# Designing a minibinder against a Caudoviricetes head decoration protein

How does a small helical protein hold on to a surface that is partly greasy and partly acidic? That was the problem posed by the head decoration protein of a Caudoviricetes phage, where hydrophobic and aromatic side chains lay beside a loop rich in carboxylates.

The target sequence, possibly one domain of the protein, was: MATSYRQPVVLNTLSAAMGGNMSYESVRVTVTATMQDGSMLLASGAEAAVADAANVTGIIDFPQFEVGDYAAGDIILVPVVRRDAVVNSGALHFSDAAYGTETLTALAAAGVRLQAVTTSFTRN

The starting design, an 85-residue minibinder, was: QRLSYSEYREFRNFLLAVQNLIEAKKKSADTVLRKLERFGKYSPAFSSAFKELRAEIKKSKGDKKKMRAAVRRFIREAEEYFRRQ

Predicted structure:
Amino acid sequence: MATSYRQPVVLNTLSAAMGGNMSYESVRVTVTATMQDGSMLLASGAEAAVADAANVTGIIDFPQFEVGDYAAGDIILVPVVRRDAVVNSGALHFSDAAYGTETLTALAAAGVRLQAVTTSFTRN
Amino acid sequence: QRLSYSEYREFRNFLLAVQNLIEAKKKSADTVLRKLERFGKYSPAFSSAFKELRAEIKKSKGDKKKMRAAVRRFIREAEEYFRRQ
């Protein structure tokens, strides 16, 4: 049973019903150069920048989204966590930076908690 | 056999990835087959269905209608399996 994901985005969901699907929605996105597993989204499905932190309403949880699968401009469906989950802050990305210490006001109001799970990969 | 939450999420996400690749511009049957090989080790209950899906994608030679039909059939079988759980 091999699995290839290395940094899970979602650590837990608060409801196990239907495999935790109460926390997720399928969202249609337009792929960008920076969009990846763990990318944070606005309600429109657009990728959030650091300045948008308070208005993030979803996080891509899609480890099958591999480098080279898509080109910028492709329209795809991705699973997005929206509510009632614990997510790995170390796996989150804005369009212009990795997540740092920003307050994710809208996600917190939806019951999404962050938990720091750090790894010893390269720094920049 | 019952899937854990993690296994169910991975399976569902695999279906989305295959659908996305079929709809991506300029993707070939070979690209879809490579994705299937990376994620084809799900529950034994699906190993035969994955084998059939791979064969149908290979036969399609990149014809999107044939690939869509193959994936639709596979999704229907998967949904029926989960309904029985």

Every structure and every effect on binding described here came from computation, not from experiment.

In the starting model, the binder's first helix lay across target Phe62, Tyr70 and Leu77, while its second helix faced target Gln64, Glu66 and Asp69. Each round altered the working design, meaning the best so far, and was judged against it.

Round 1. With Leu16Met/Ala24Met in place, the binder was predicted to fall far short of the starting design. On the first helix, Leu16 had rested against target Phe62, Leu77 and Pro79, while Ala24 had grazed target Tyr70 and Asp74. The variant could not be placed reliably. Longer side chains may have fitted poorly at either site, and both were discarded.

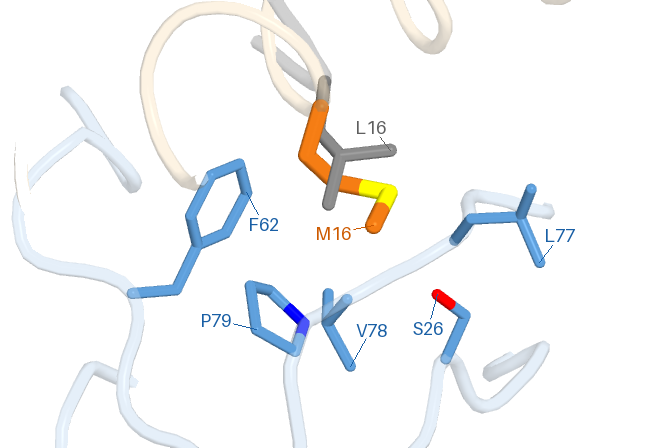
Leu16Met is shown near target Ser26, Phe62, Leu77, Val78 and Pro79, with the old side chain gray, the new one orange and target residues blue. In every panel, a dashed line is a polar contact in that particular model; the text counts only contacts that most of the models share.

Round 2. As far as predicted binding went, Leu3Ile/Arg83Glu was beneficial. Neither binder position, one in the opening loop and one on the fourth helix, held a lasting target contact before or after. Target Gln64 exchanged its contacts with binder Ala17, Lys35 and Phe39 for packing with Phe14, which did not obviously explain the gain. The pair was carried forward.

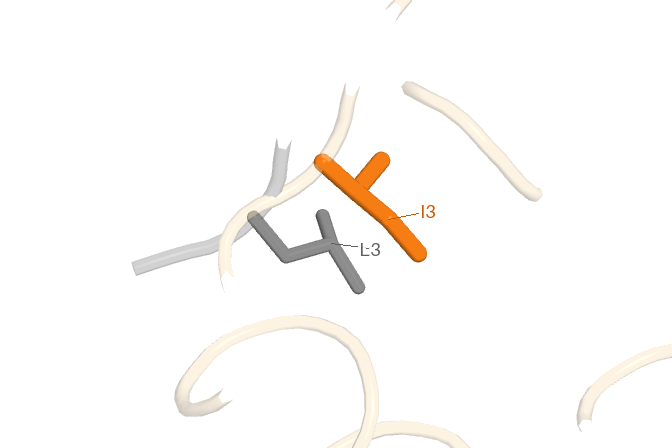
Leu3Ile is shown, with no target residue close enough to draw.

Round 3. Bearing Phe14Gln, the binder was expected to bind less strongly. The first-helix ring had packed against target Gln64, which the glutamine hardly reached, and binder Lys27 lost its hydrogen bond to the backbone of target Asp69. Those losses plausibly accounted for the decline, and the substitution was set aside.

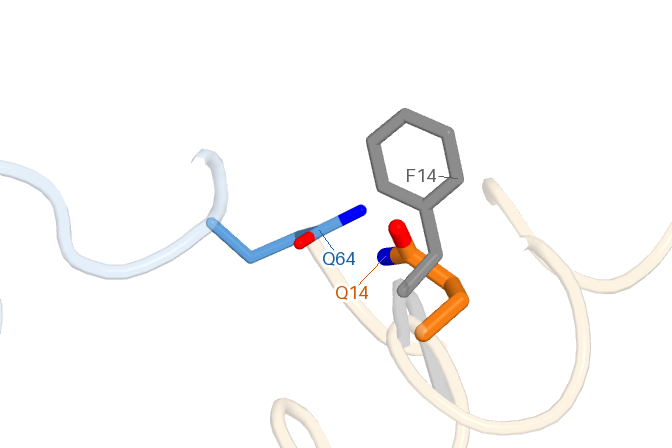
Phe14Gln is shown beside target Gln64.

Round 4. Following Asn13Asp/Lys35Gln/Phe39Ile, the complex was computed to be far less stable, and no dependable arrangement emerged. Lys35, on the binder's second helix, had formed salt bridges with target Glu66 and Asp69, while Asn13 and Phe39 had made only glancing contact. Removing a positive charge and adding a negative one near an acidic loop probably hurt, although no substitution was tested alone. None was kept.

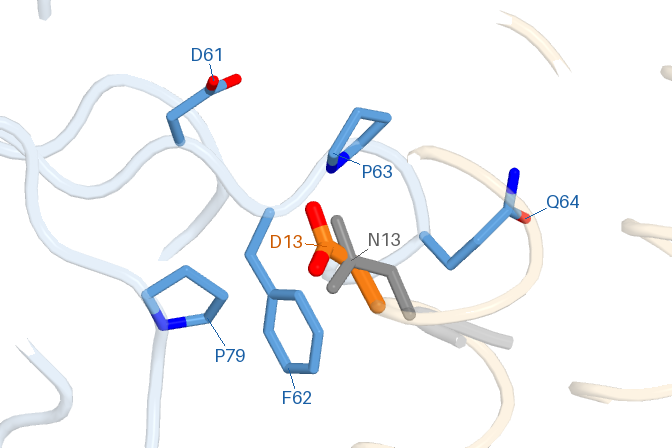
Asn13Asp is shown with target Asp61, Phe62, Pro63, Gln64 and Pro79.

Round 5. With Ala24Val/Lys26Arg in place, the binder was predicted roughly to match the working design. Valine packed against target Tyr70 and Asp74, which alanine had only brushed, while binder loop position 26 stayed unengaged. The binder also shifted: its Arg9 gained a salt bridge to target Asp61, but its Phe14 left target Gln64, among other exchanges. Gains and losses may have cancelled, and the working design stood.

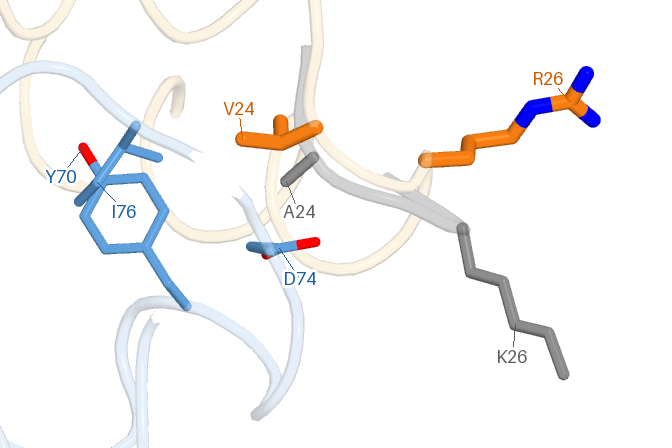
Ala24Val/Lys26Arg is shown with target Tyr70, Asp74 and Ile76.

Round 6. For modelled binding, Arg9Asn/Asn20Ser was severely detrimental. On the first helix, Arg9 had lain against target Tyr24, and Asn20 had packed against target Tyr70 and Ile76 while hydrogen bonding to the backbone of Leu77. Shorter side chains might not span those distances, but there was no trustworthy structure to confirm it. The pair was dropped.

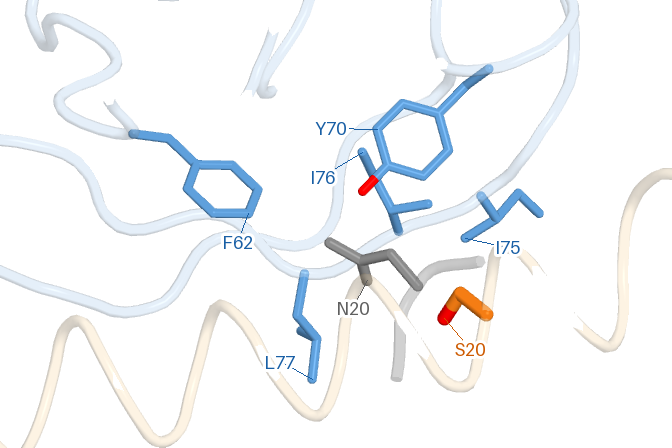
Asn20Ser is shown with target Phe62, Tyr70, Ile75, Ile76 and Leu77.

Round 7. Bearing Tyr5Phe/Lys25Gly/Phe82Tyr, the binder was predicted to bind more strongly. Without its hydroxyl, the first-helix ring at position 5 still met target Gly19 and Asn21 but traded Met18 for Gly20. Binder position 25 remained at the fringe of target Asp74, and position 82, on the fourth helix, let go of target Met18. Meanwhile binder Arg9 formed a salt bridge with target Asp61, and binder Ala24 settled against target Asp74. The benefit may therefore have been indirect, and all three substitutions went forward together.

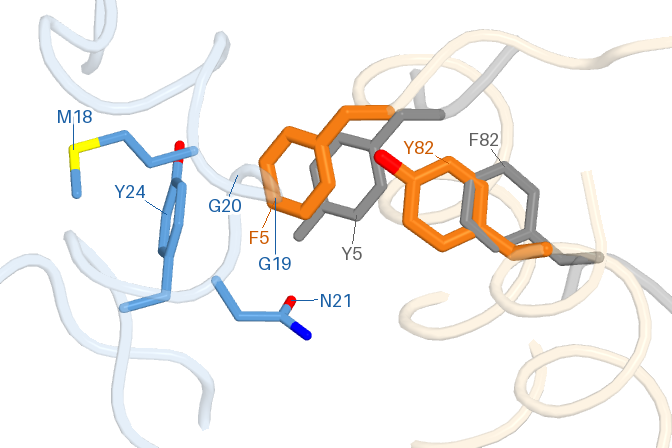
Tyr5Phe/Phe82Tyr is shown with target Met18, Gly19, Gly20, Asn21 and Tyr24.

Round 8. Following Asn20Ser alone, the modelled complex was far less stable, with no reliable placement of the binder. This isolated one substitution from round 6. Serine was probably too short to reproduce the amide's hydrogen bond to the backbone of target Leu77 and its packing against Tyr70 and Ile76. The binder kept Asn20.

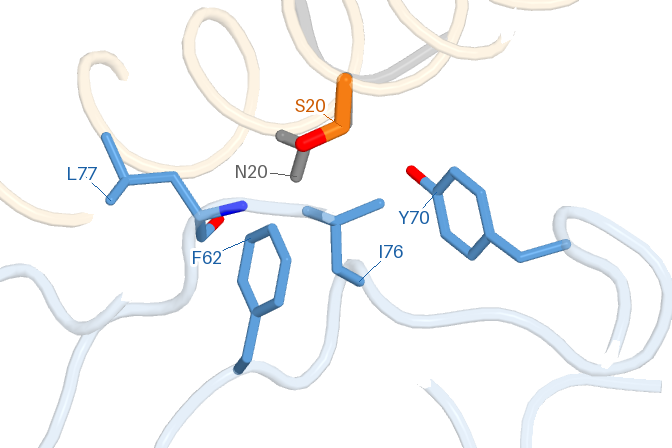
Asn20Ser is shown laid onto the earlier design's pose, with target Phe62, Tyr70, Ile76 and Leu77.

Round 9. With Phe5His in place, the binder appeared in the model to be about level with the working design. Histidine kept contact with target Asn21 but gave up Gly19 and Gly20, suggesting that this edge of the site tolerated a smaller, more polar ring. Phe5 stayed in the binder.

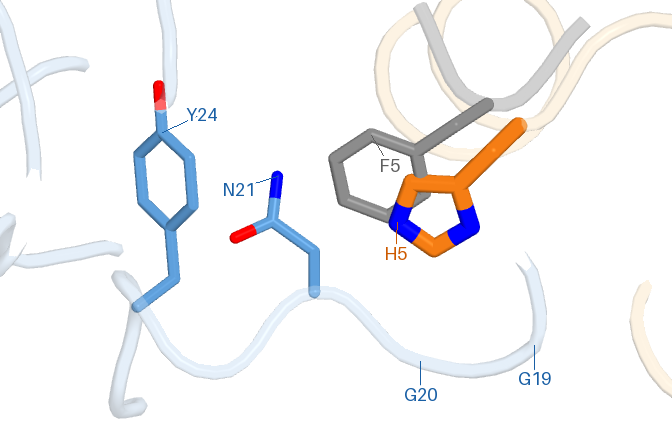
Phe5His is shown with target Gly19, Gly20, Asn21 and Tyr24.

Round 10. In terms of predicted binding, Phe14Gln/Tyr42Glu was beneficial. This time the glutamine did pack against target Gln64. On the second helix, Tyr42 had skimmed target Ala2 and Glu66, whereas glutamate made no persistent contact. Binder Phe39 and Glu83 picked up target Gln64 and Met18 respectively, although the Arg9 salt bridge and some contacts with target Tyr70 disappeared. Since Phe14Gln alone had hurt in round 3, its partner or the changed background presumably mattered. Both were adopted.

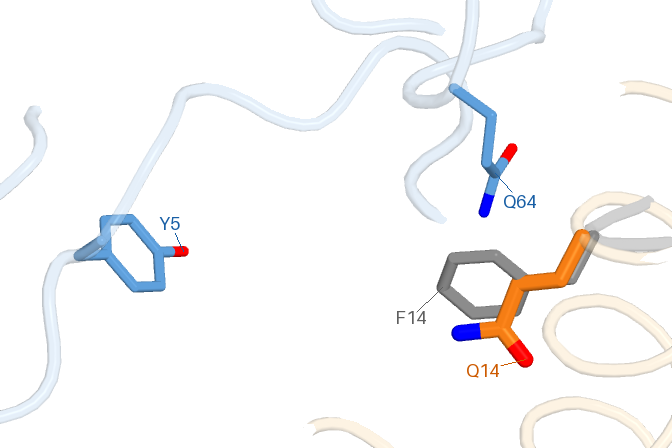
Phe14Gln is shown with the target's Tyr5 and Gln64.

Round 11. Bearing Leu16Phe/Lys27Phe, the binder was computed to bind less strongly. Phe16 retained target Phe62, Leu77 and Pro79 but exchanged Val78 for Ser26. In the binder's loop, Phe27 still touched target Asp69, but lacked lysine's charge and its hydrogen bond to the backbone of target Gly68. That loss, or the extra bulk at position 16, may have outweighed new contacts with target Asp61 and Gln64. Neither substitution was kept.

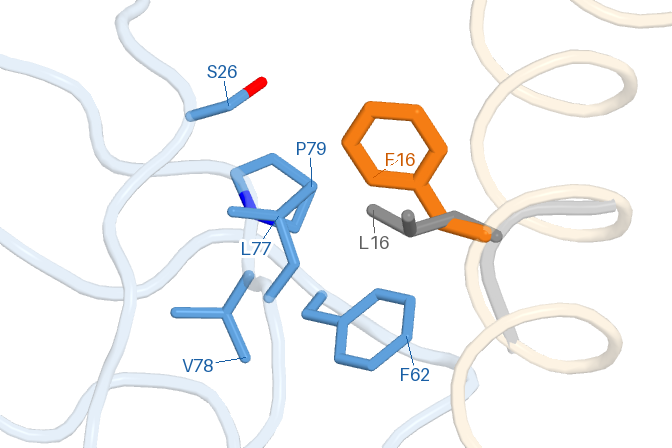
Leu16Phe is shown with target Ser26, Phe62, Leu77, Val78 and Pro79.

Round 12. Following Gln19Lys/Leu21Glu, the complex was predicted to be far less stable, and its geometry became uncertain. On the first helix, Gln19 had scarcely met target Leu77, while Leu21 had leaned on target Asp69. Glutamate beside that aspartate would be expected to repel it, though the lysine could also have contributed. The pair was rejected.

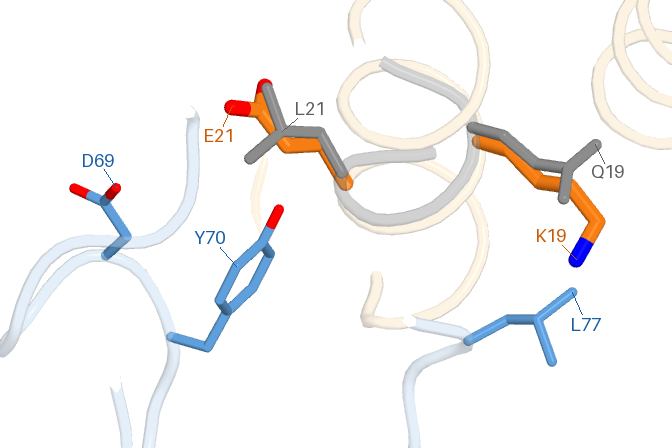
Gln19Lys/Leu21Glu is shown with target Asp69, Tyr70 and Leu77.

Round 13. With Phe39Tyr in place, the binder was expected to perform much like the working design. Either ring reached from the second helix to target Gln64, and the hydroxyl found no hydrogen-bonding partner on the target. Binder Ala17 also gained contact with that glutamine, without evident benefit, so Phe39 remained.

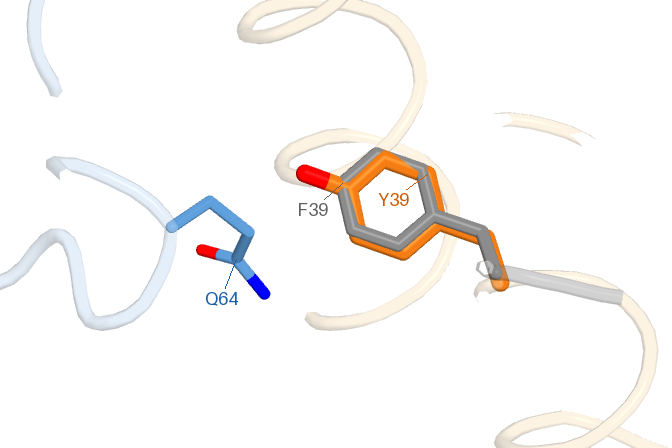
Phe39Tyr is shown beside target Gln64.

Round 14. As far as computed binding went, Ala24Val was beneficial. Valine packed against target Asp74 and gave up Tyr70, which binder Leu21 now contacted. The modestly larger side chain may have seated this end of the first helix better. Round 5 had shown no gain, but it had included Lys26Arg and used an earlier background. Val24 joined the working design.

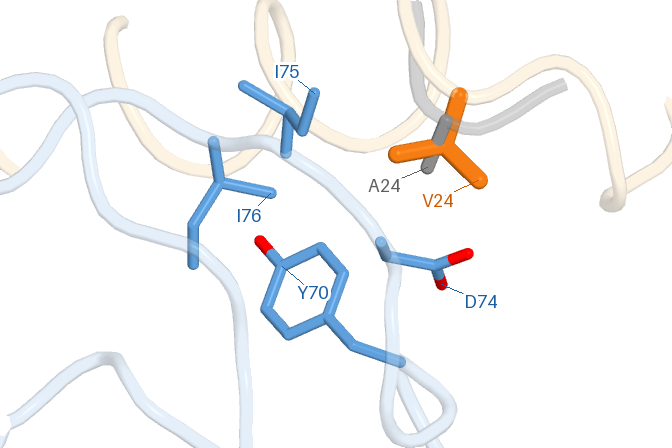
Ala24Val is shown with target Tyr70, Asp74, Ile75 and Ile76.

Round 15. Bearing Ser60Ala/Tyr82Phe, the binder was predicted to hold the target less strongly. Position 60, on the third helix, had no regular target contact in either form. The ring at binder position 82, by now back on target Met18, moved to Asn21, and binder Phe5 lost target Tyr24. That rearrangement may have been costly, though an effect of Ser60Ala could not be excluded. Both were discarded.

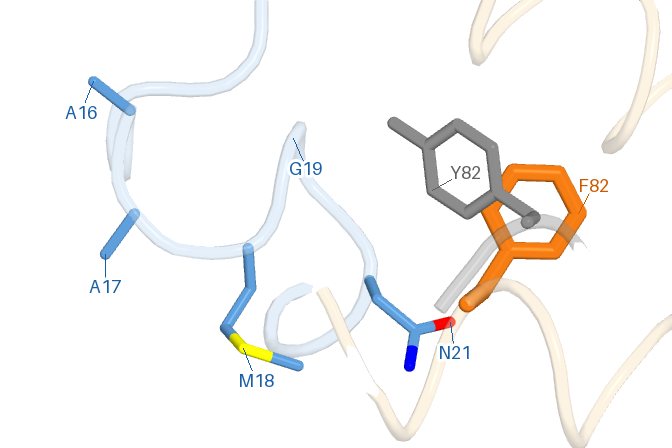
Tyr82Phe is shown with target Ala16, Ala17, Met18, Gly19 and Asn21.

Round 16. Following Leu16Arg/Leu21Glu/Glu83Met, the modelled complex was far less stable. Arg16 hydrogen bonded to target Ser26 and touched Phe62, but abandoned leucine's packing against Leu77, Val78 and Pro79. Binder Glu21 lost target Asp69 and Tyr70, while binder Met83 gained target Met18. The binder's Gln14 packing and Lys27 hydrogen bond also went. Putting charges in place of the two leucines was the likeliest cause, and nothing was carried forward.

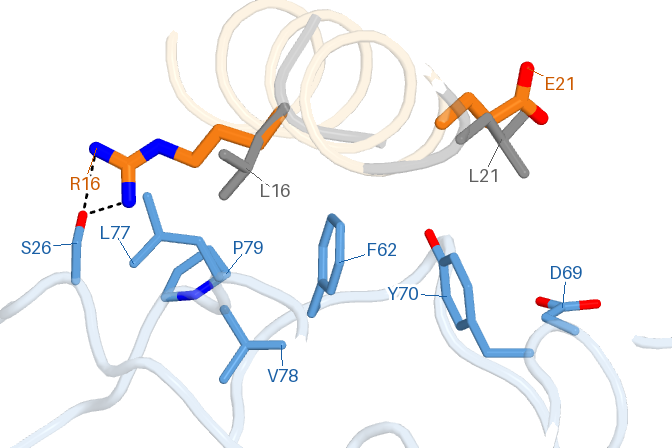
Leu16Arg/Leu21Glu is shown with target Ser26, Phe62, Asp69, Tyr70, Leu77, Val78 and Pro79.

Round 17. With Gln14Tyr/Gln85Phe in place, the binder was predicted to underperform the working design by a wide margin. Tyrosine only grazed target Gln64, where glutamine had packed, and binder Phe5 again lost target Tyr24. The binder's terminal residue made no sustained contact either way. These small changes did not fully explain so large a drop, and the pair was left out.

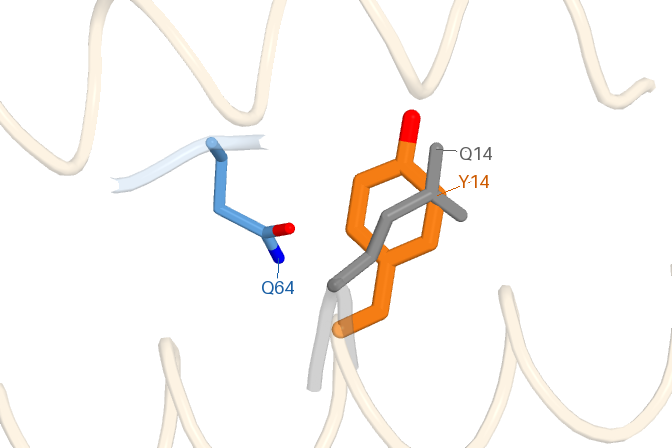
Gln14Tyr is shown beside target Gln64.

The best design overall was the one from round 14, carrying Leu3Ile/Tyr5Phe/Phe14Gln/Ala24Val/Lys25Gly/Tyr42Glu/Phe82Tyr/Arg83Glu. It was predicted to bind far better than the starting design, and its interface was modelled with confidence.

Its sequence was: QRISFSEYREFRNQLLAVQNLIEVGKKSADTVLRKLERFGKESPAFSSAFKELRAEIKKSKGDKKKMRAAVRRFIREAEEYYERQ

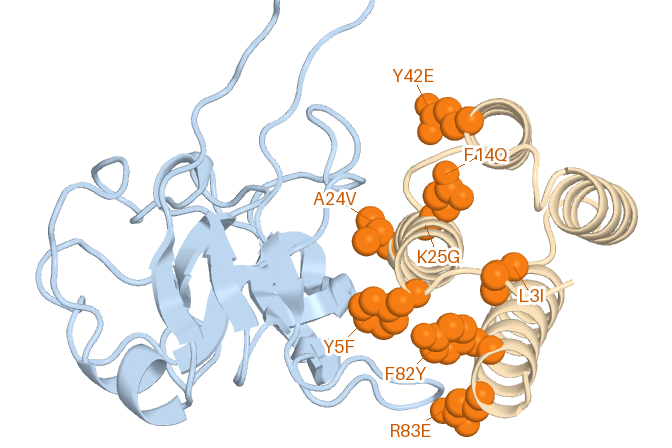
The whole final complex is shown with the target pale blue, the binder pale orange and the side chains that differ from the start as orange spheres.

So what did this target want? Along the binder's first helix, the predictions most clearly favored asparagine at position 20, with its amide reaching the backbone of target Leu77. Around it they favored leucine at 16 against target Leu77, Val78 and Pro79, leucine at 21 against target Asp69 and Tyr70, and, in the later background, valine at 24. The case for the leucines rested on combined substitutions.

Facing the target's acidic residues, the favored design kept positive charges: binder Lys26 met target Asp74, while binder Lys27, Lys35 and Arg38 engaged the target loop from Glu66 to Asp69. At the other end, binder Phe5 and Arg9 covered target Tyr24, and binder Tyr82 met target Met18. There was some latitude in the rings, with histidine tolerated at binder position 5 and tyrosine at 39, while the value of glutamine at 14 seemed to depend on context.

The predictions argued against shortening binder Asn20 to serine. With less certainty about individual causes, they also disfavored methionine, phenylalanine or arginine at binder position 16, acids at 13 or 21, and removing the lysines that faced the target's acidic loop.